Mutating a nanobody against a winged helix-turn helix protein

The surface this nanobody covers belongs to a winged helix-turn helix protein from Alphaproteobacteria. It combines a loop rich in proline and charged residues with neighbouring helices that expose both hydrophobic and polar side chains. All structures and binding outcomes here are computed predictions, not assay measurements.

Target sequence: MAVPVPLRPDYDSASLRFLARRSKDADQTRRLLALAVIYDGSSRSEAAKLGGVGLQVVRDWVLAFNTLGPDGLIGKHAA

Starting nanobody: QVQLVESGGGLVQAGGSLRLSCVVSGSISSSDAIGWYRQAPGKQRELVAAISSDGRTLYVDSVKGRFTISKDNAKKTVYLQMNSLKPEDTADYFCNLRNLGNVYYDVWGQGTQVTVSS

Modelled complex:
């Protein structure tokens, strides 16, 4: 039985939306907004639709965000 | 404004224990979340543990079962109890306070060094 990885409790939807509005990396913006809807109570499937990705990629974003915060969501082209 | 002061770091043998303290001075909002982070030389600063204002916690996998985050609201202090320490836990440890909701901001402490000898 698989339990979704919970998002870290020291962020919330509003803070992710704030950070997304200030991000200069389009991938980071999209990923922050996708995770924000999970904080709002939306399903991982809905977050995947908003992010334009599959569920495994959303899981990867959650793991990176839990470890590195917003910096873990920066896309390759931003480097 | 808000300032964070970490303490409790030091040199400890593998298998040993330390308790880090993060004392918050200034005003704390009921919407504030606090986390402990660490950074080893040449690595990115990473989350170790976080605690929300309502007491929910999250630990990264590498510390689960060994570290415990807790808080004392009366003393405005957040603790990180570190047991069964390993050399790979060697890092600078930082406390972070994050105001959530309408006005986003965060504050970092100066850090406290933890060195775990083999």
């Amino acid at each position: 039985m698989a339990v979704p990885v919970p998002l870290r409790p020291d962020y919330d939807s509003a803070s992710l939306r704030f950070l997304a509005r200030r991000s200069k990396d389009a991938d980071q913006t999209r990923r922050l907004l996708a995770l924000a809807v999970i904080y709002d109570g939306s399903s991982r499937s809905e977050a995947a639709k908003l992010g334009g990705v599959g569920l495994q990629v959303v899981r990867d974003w959650v793991l990176a965000f839990n470890t590195l915060g917003p910096d873990g969501l920066i896309g390759k082209h931003a480097a | 404004q808000v300032q964070l002061v970490e303490s409790g770091g030091g040199l400890v043998q593998a298998g040993g224990s330390l308790r880090l303290s993060c004392v918050v001075s200034g005003s704390i909002s009921s919407s504030d979340a606090i986390g402990w982070y660490r950074q080893a030389p040449g690595k990115q600063r990473e989350l170790v543990a976080a605690i929300s204002s309502d007491g929910r916690t999250l630990y990264v996998d590498s510390v689960k079962g060994r570290f415990t985050i807790s808080k004392d609201n009366a003393k405005k202090t957040v603790y990180l109890q570190m047991n069964s320490l390993k050399p790979e836990d060697t890092a600078d440890y930082f406390c972070n306070l994050r105001n959530l909701g309408n006005v986003y901001y965060d504050v970092w402490g100066q850090g406290t060094q933890v060195t775990v000898s083999s």

Residues are numbered sequentially along each chain, not by an antibody scheme. The target loop presents P6, R8, P9, D10, Y11 and D12, while its helices present S15, F18, L19 and R22 in one patch and L63, N66, T67 and L68 in another. Every mutation is made in the binder, and each design is built from and compared with the running best, initially the starting nanobody.

What happens with L58->F in CDR2 and L100->A in CDR3?

Result: Predicted binding is essentially unchanged, and neither mutation is kept. Phenylalanine retains leucine's contacts with target P6, R8 and P9 and adds L7 and N66. Alanine gives up target D12 but makes a backbone hydrogen bond to S15, while binder A50, S52 and R56 lose contacts with the loop. Gains and losses may cancel.

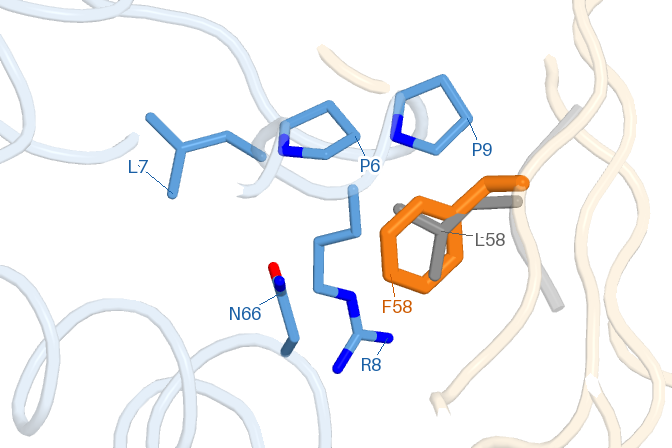
L58->F beside target P6, L7, R8, P9 and N66, with the old side chain gray, the new one orange and target residues blue. The close-ups each come from a single predicted structure, whose polar contacts are dashed; the description keeps to bonds found in a majority of the models.

How does R56->F in CDR2 fare?

Result: Predicted affinity is much lower, so arginine stays. It lies against target P9, and although aromatic rings often pair well with proline, this variant cannot be placed reliably on the target. That contact alone does not explain so large a loss.

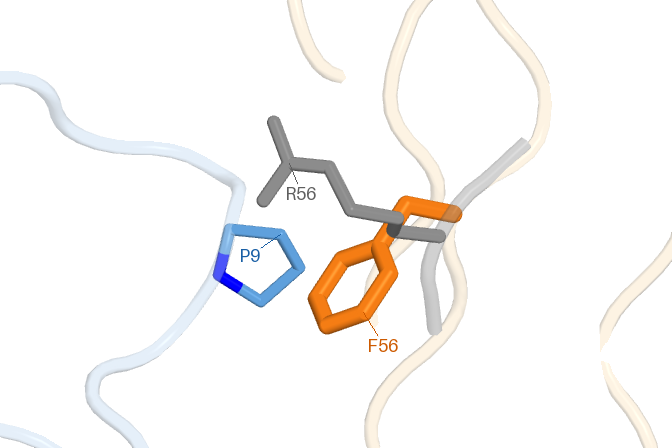
R56->F near target P9, overlaid on the earlier pose.

What follows from R98->M, L100->T and G101->L in CDR3?

Result: This is expected to be a weaker binder and is set aside. In the running best, R98 makes a salt bridge with target D10 and hydrogen bonds to its backbone and to Y11. Binder L100 covers target D10 through D12, and the G101 backbone bonds to D12. The variant's pose is uncertain. Methionine cannot replace arginine's polar interactions, but any of the mutations could contribute.

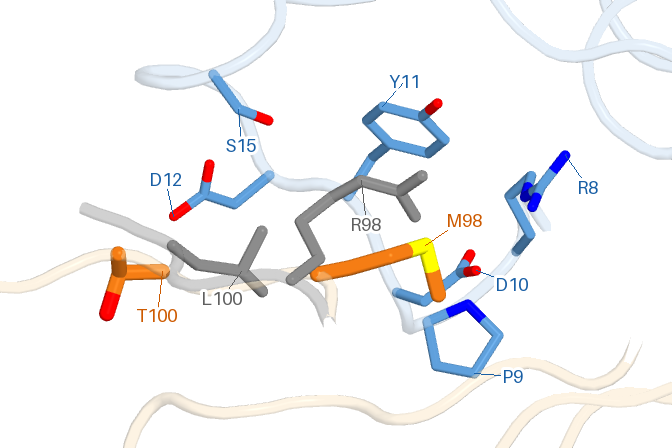
R98->M and L100->T near target D10, Y11 and D12, overlaid on the earlier pose.

What does A33->Y in CDR1 do?

Result: Predicted binding is reduced, and alanine is retained. Its methyl group rests on target D10. No dependable arrangement emerges for tyrosine, whose ring may be too large for the space.

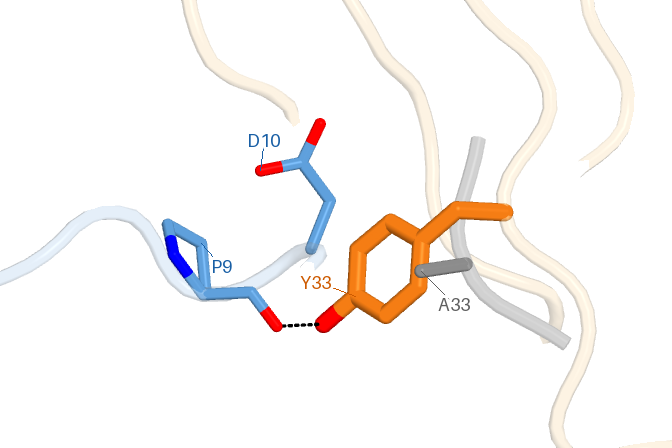
A33->Y beside target P9 and D10.

How does L58->Y in CDR2 compare?

Result: Predicted affinity is higher, making this the running best. Tyrosine gives up target P6, keeps R8 and P9, and both touches and hydrogen bonds to N66. A ring carrying a hydroxyl plausibly suits this spot, where a proline lies near a polar amide.

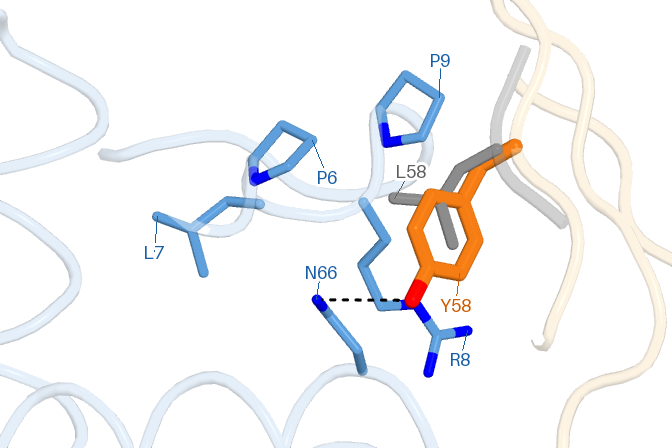
L58->Y among target P6, R8, P9 and N66.

What about R56->Y in CDR2 with R98->N in CDR3?

Result: The pair is expected to reduce affinity sharply and is dropped. The original arginines contact target P9 and target D10 and Y11, respectively, and the new contacts cannot be assigned. Short, neutral asparagine cannot form a salt bridge, though replacing R56 may be damaging enough by itself.

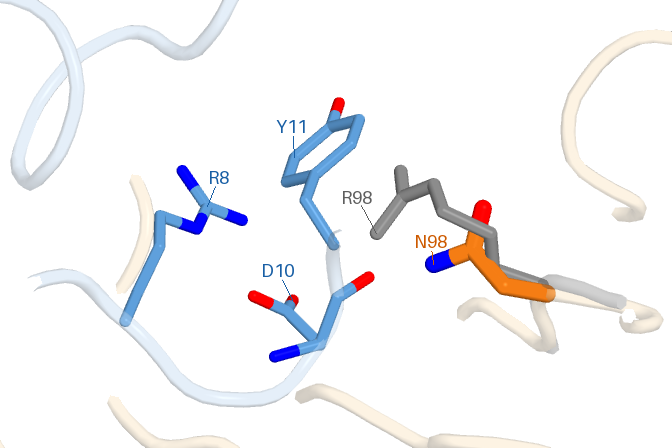
R98->N near target R8, D10 and Y11, overlaid on the earlier pose.

What is the effect of S52->A and R56->E, both in CDR2?

Result: Predicted binding is greatly reduced, leaving the running best in place. Both original residues touch target P9, and the variant has no trustworthy pose. Glutamate might be unwelcome near the loop's aspartates, but the two mutations are not separated here.

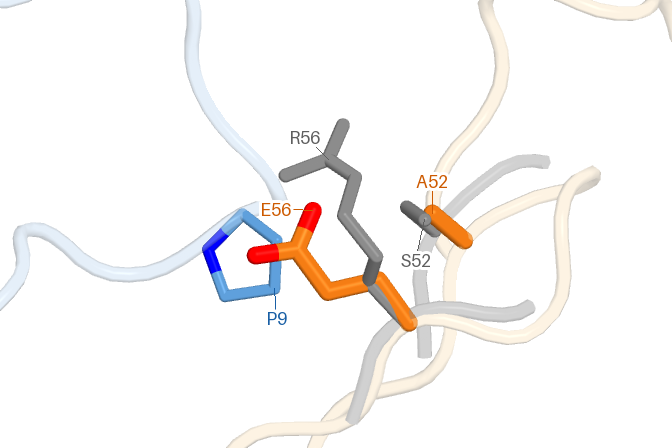
S52->A and R56->E near target P9, overlaid on the earlier pose.

How does the nanobody respond to A33->V in CDR1 and L100->V in CDR3?

Result: Predicted affinity is lower, and the pair is not kept. V33 still touches target D10, and V100 still covers target D10 through D12. Contacts with the helices are gained, including a hydrogen bond from binder Y104 to target R22, but binder A50, S52 and R56 lose contacts with the loop. That loosening of CDR2 may outweigh the gains.

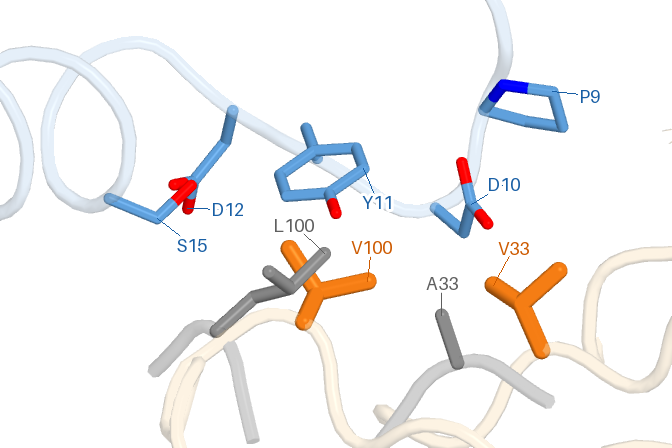
A33->V and L100->V beside target P9, D10, Y11 and D12.

What comes of L100->F and Y104->H in CDR3?

Result: A much weaker binder is expected, so both are discarded. L100 normally lies along the target loop, and Y104 against target S15, F18 and L19. With no reliable model of the variant, crowding by phenylalanine and poorer hydrophobic contact by histidine remain only possibilities.

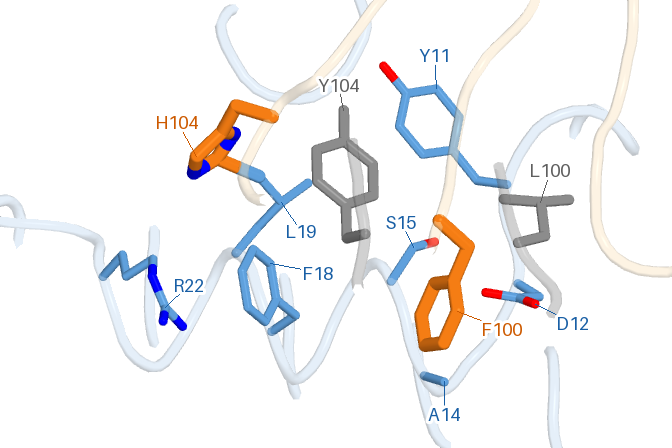
L100->F and Y104->H with target Y11, D12, S15, F18, L19 and R22.

What does Y104->D in CDR3 do?

Result: The mutation is expected to reduce affinity, and the running best stands. Aspartate forms a salt bridge with target R22 and still touches F18, but gives up S15 and L19. Binder V103 takes up contact with that patch, while L100 loses target D10. In this setting the charge pair apparently does not repay the lost packing.

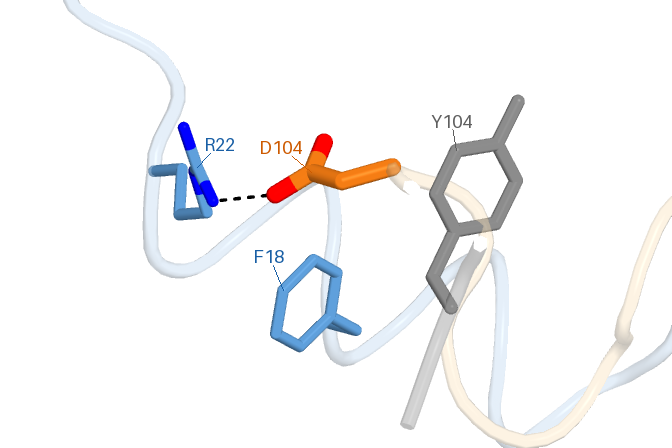
Y104->D beside target F18 and R22, with the old binder overlaid on the new pose.

What happens when A50->N and Y58->W in CDR2 accompany L100->N in CDR3?

Result: Predicted affinity is far lower, and none is adopted. Binder A50 and L100 offer nonpolar surfaces to target D10, and Y58 hydrogen bonds to target N66. How the variant sits is unclear. Tryptophan lacks the hydroxyl, and the asparagines may be costly to bury without polar partners.

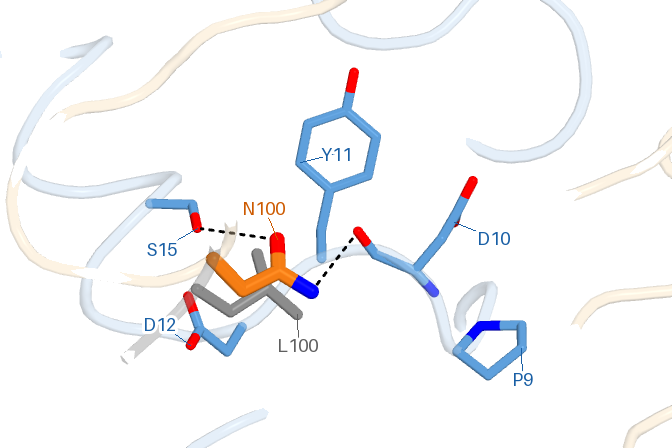
L100->N near target D10, Y11, D12 and S15.

How do T57->L in CDR2 and L100->V in CDR3 fare together?

Result: Predicted binding is improved, and both join Y58 in the running best. T57 only grazes target P9, and leucine there makes no lasting contact. V100 merely brushes target D10, Y11, D12 and S15. Binder Y37 also loses its hydrogen bond to target D10, and Y58 its packing against target N66. The contacts do not explain the gain.

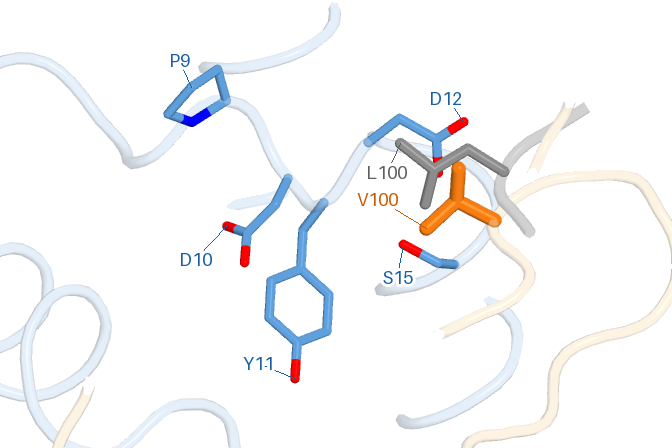
L100->V near target D10, Y11, D12 and S15.

What follows from R56->Y in CDR2 and R98->S in CDR3?

Result: This is expected to be a far weaker binder, so both arginines remain. The variant cannot be positioned with confidence. Serine seems too short to replace R98 at target D10 and Y11, but the change beside target P9 could be equally responsible.

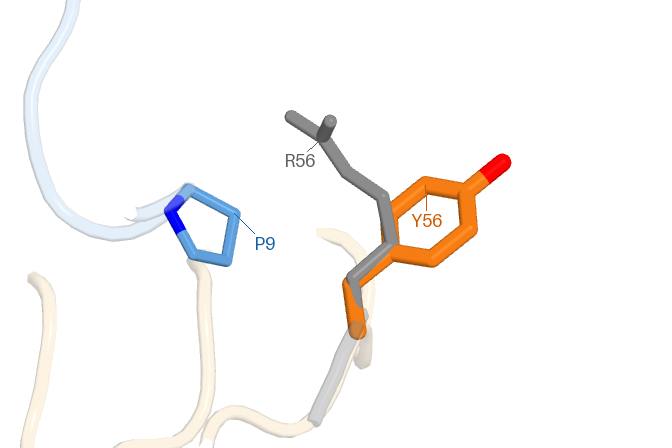
R56->Y near target P9, overlaid on the earlier pose.

What about Y58->L in CDR2 with Y104->D in CDR3?

Result: Together they are expected to enhance affinity, and both enter the running best. The restored leucine adds target P6 and N66 to tyrosine's contacts with R8 and P9. D104 trades target S15, F18 and L19 for a salt bridge with R22, while binder E46 gains target T67 and A50 shifts from target D10 to P9. Each residue is less favourable than tyrosine in the earlier single comparisons, so the benefit probably depends on their pairing or on the presence of L57 and V100.

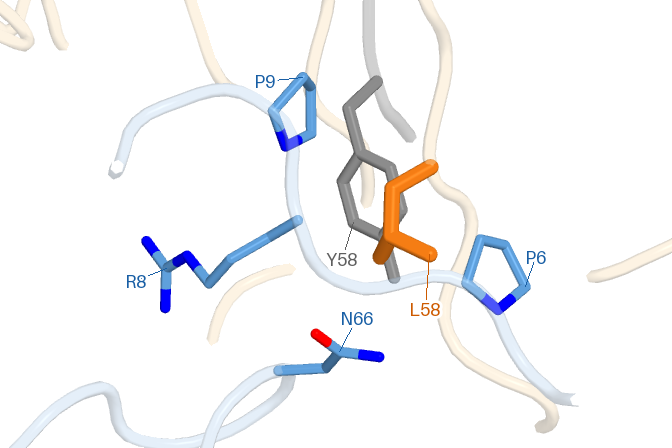
Y58->L among target P6, R8, P9 and N66.

How do V100->L and D104->K in CDR3 compare?

Result: Predicted binding is sharply reduced, and the pair is rejected. Leucine keeps target D10 and Y11 but loses D12. Lysine touches target S15 and forfeits the salt bridge, while binder V103 loses target L19. Putting a positive charge near target R22 is a likely cause, though it is not tested separately.

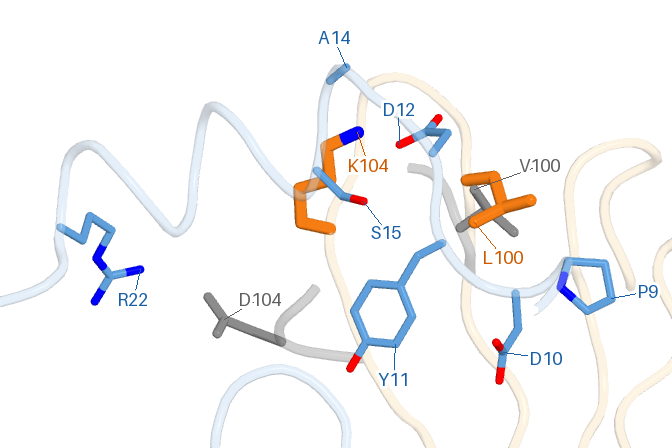
V100->L and D104->K with target D10, Y11, D12, S15 and R22.

What is the effect of A50->Y and L58->F in CDR2 with V100->H in CDR3?

Result: Predicted affinity is much lower, and the running best holds. The original residues line the target loop, with A50 against P9, and their replacements yield no credible pose. Three new rings may crowd this surface.

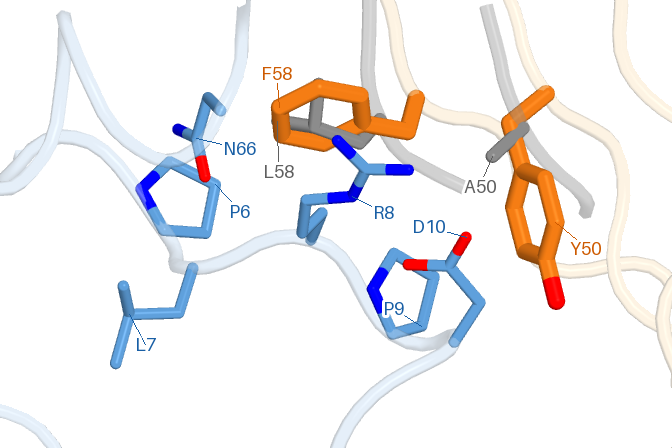
A50->Y and L58->F near target P6, R8, P9, D10 and N66.

What comes of R56->S and L58->T in CDR2?

Result: These mutations are expected to reduce affinity greatly and are left behind. Both original residues touch target P9, with L58 also reaching P6, R8 and N66. The new contacts are uncertain, but short polar side chains would probably cover the prolines poorly.

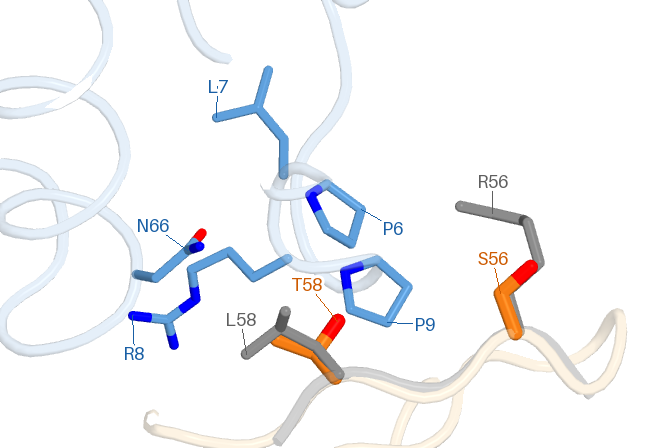
R56->S and L58->T near target P6, R8, P9 and N66, overlaid on the earlier pose.

What happens with I34->M in CDR1, S52->A in CDR2 and D106->S in CDR3?

Result: This design is expected to be a stronger binder and becomes the running best. Positions 34 and 106 have no persistent target contact before or after. Alanine keeps serine's contact with target P9 and may suit its nonpolar ring better. Binder R98 no longer sits close to the like charge of target R8, but loses its hydrogen bond to Y11. Less repulsion could help, though no single mutation can be credited.

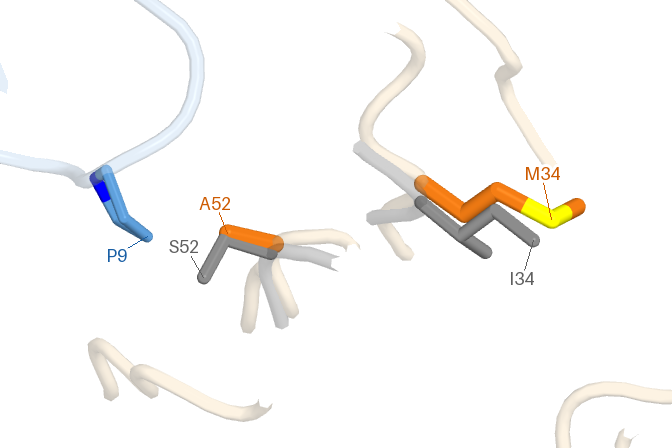
S52->A and I34->M, shown with target P9.

How does the nanobody respond to A33->R in CDR1 and V100->N in CDR3?

Result: Predicted binding is greatly reduced, and neither is kept. A33 touches target D10, and V100 spans D10 through D12. The variant's placement is unreliable. Arginine may be too bulky despite its complementary charge, and asparagine removes a nonpolar surface.

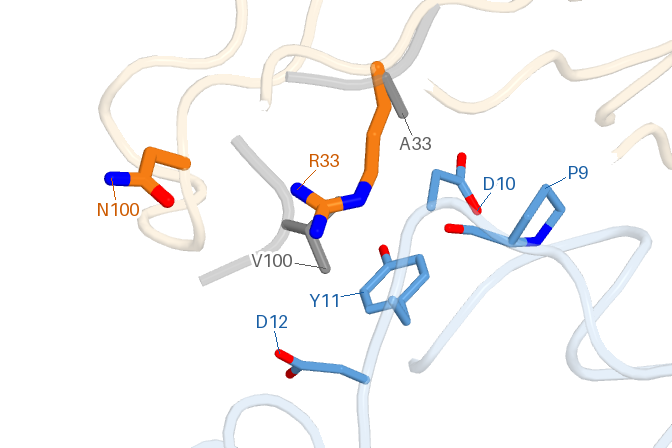
A33->R and V100->N near target P9, D10, Y11 and D12, overlaid on the earlier pose.

The best design overall carries I34->M, S52->A, T57->L, L100->V, Y104->D and D106->S, with position 58 back at leucine. Its predicted affinity is far higher than that of the starting nanobody, and its interface is modelled with confidence.

Final nanobody: QVQLVESGGGLVQAGGSLRLSCVVSGSISSSDAMGWYRQAPGKQRELVAAIASDGRLLYVDSVKGRFTISKDNAKKTVYLQMNSLKPEDTADYFCNLRNVGNVDYSVWGQGTQVTVSS

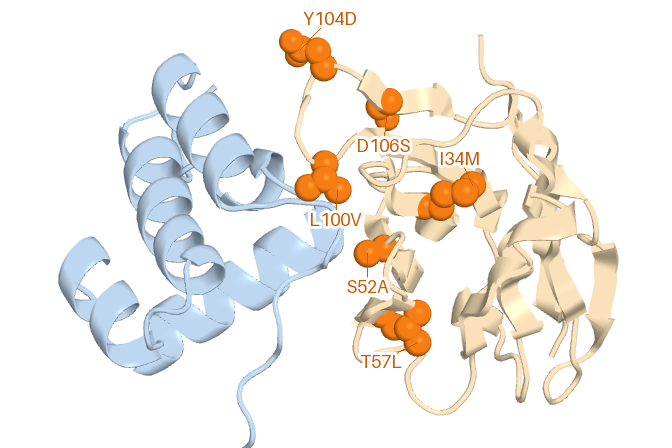
The final complex, with the target pale blue, the binder pale orange and side chains that differ from the start as orange spheres.

The predictions favor a binder that fits closely around the target loop. Alanines at binder positions 33, 50 and 52 meet target D10 and P9, and a compact valine at 100 lies along D10 through D12. Position 58 covers target R8 and P9 with leucine or tyrosine, depending on the rest of the design. Arginine is favored at 56, against target P9, and at 98, against target D10 and Y11, although only R56 is tested alone. In the framework, Y37 hydrogen bonds to target R8, while Q44, E46 and L47 cover target N66 through L68.

On the other helical patch, the predictions favor binder V103 against target S15, F18 and L19, with aspartate at 104 pairing with target R22, an arrangement that helps only in combination with other mutations. They argue against replacing either arginine or enlarging A33 and, on the evidence of combined mutations, against larger residues at 50, rings or polar side chains at 100, and a positive charge at 104.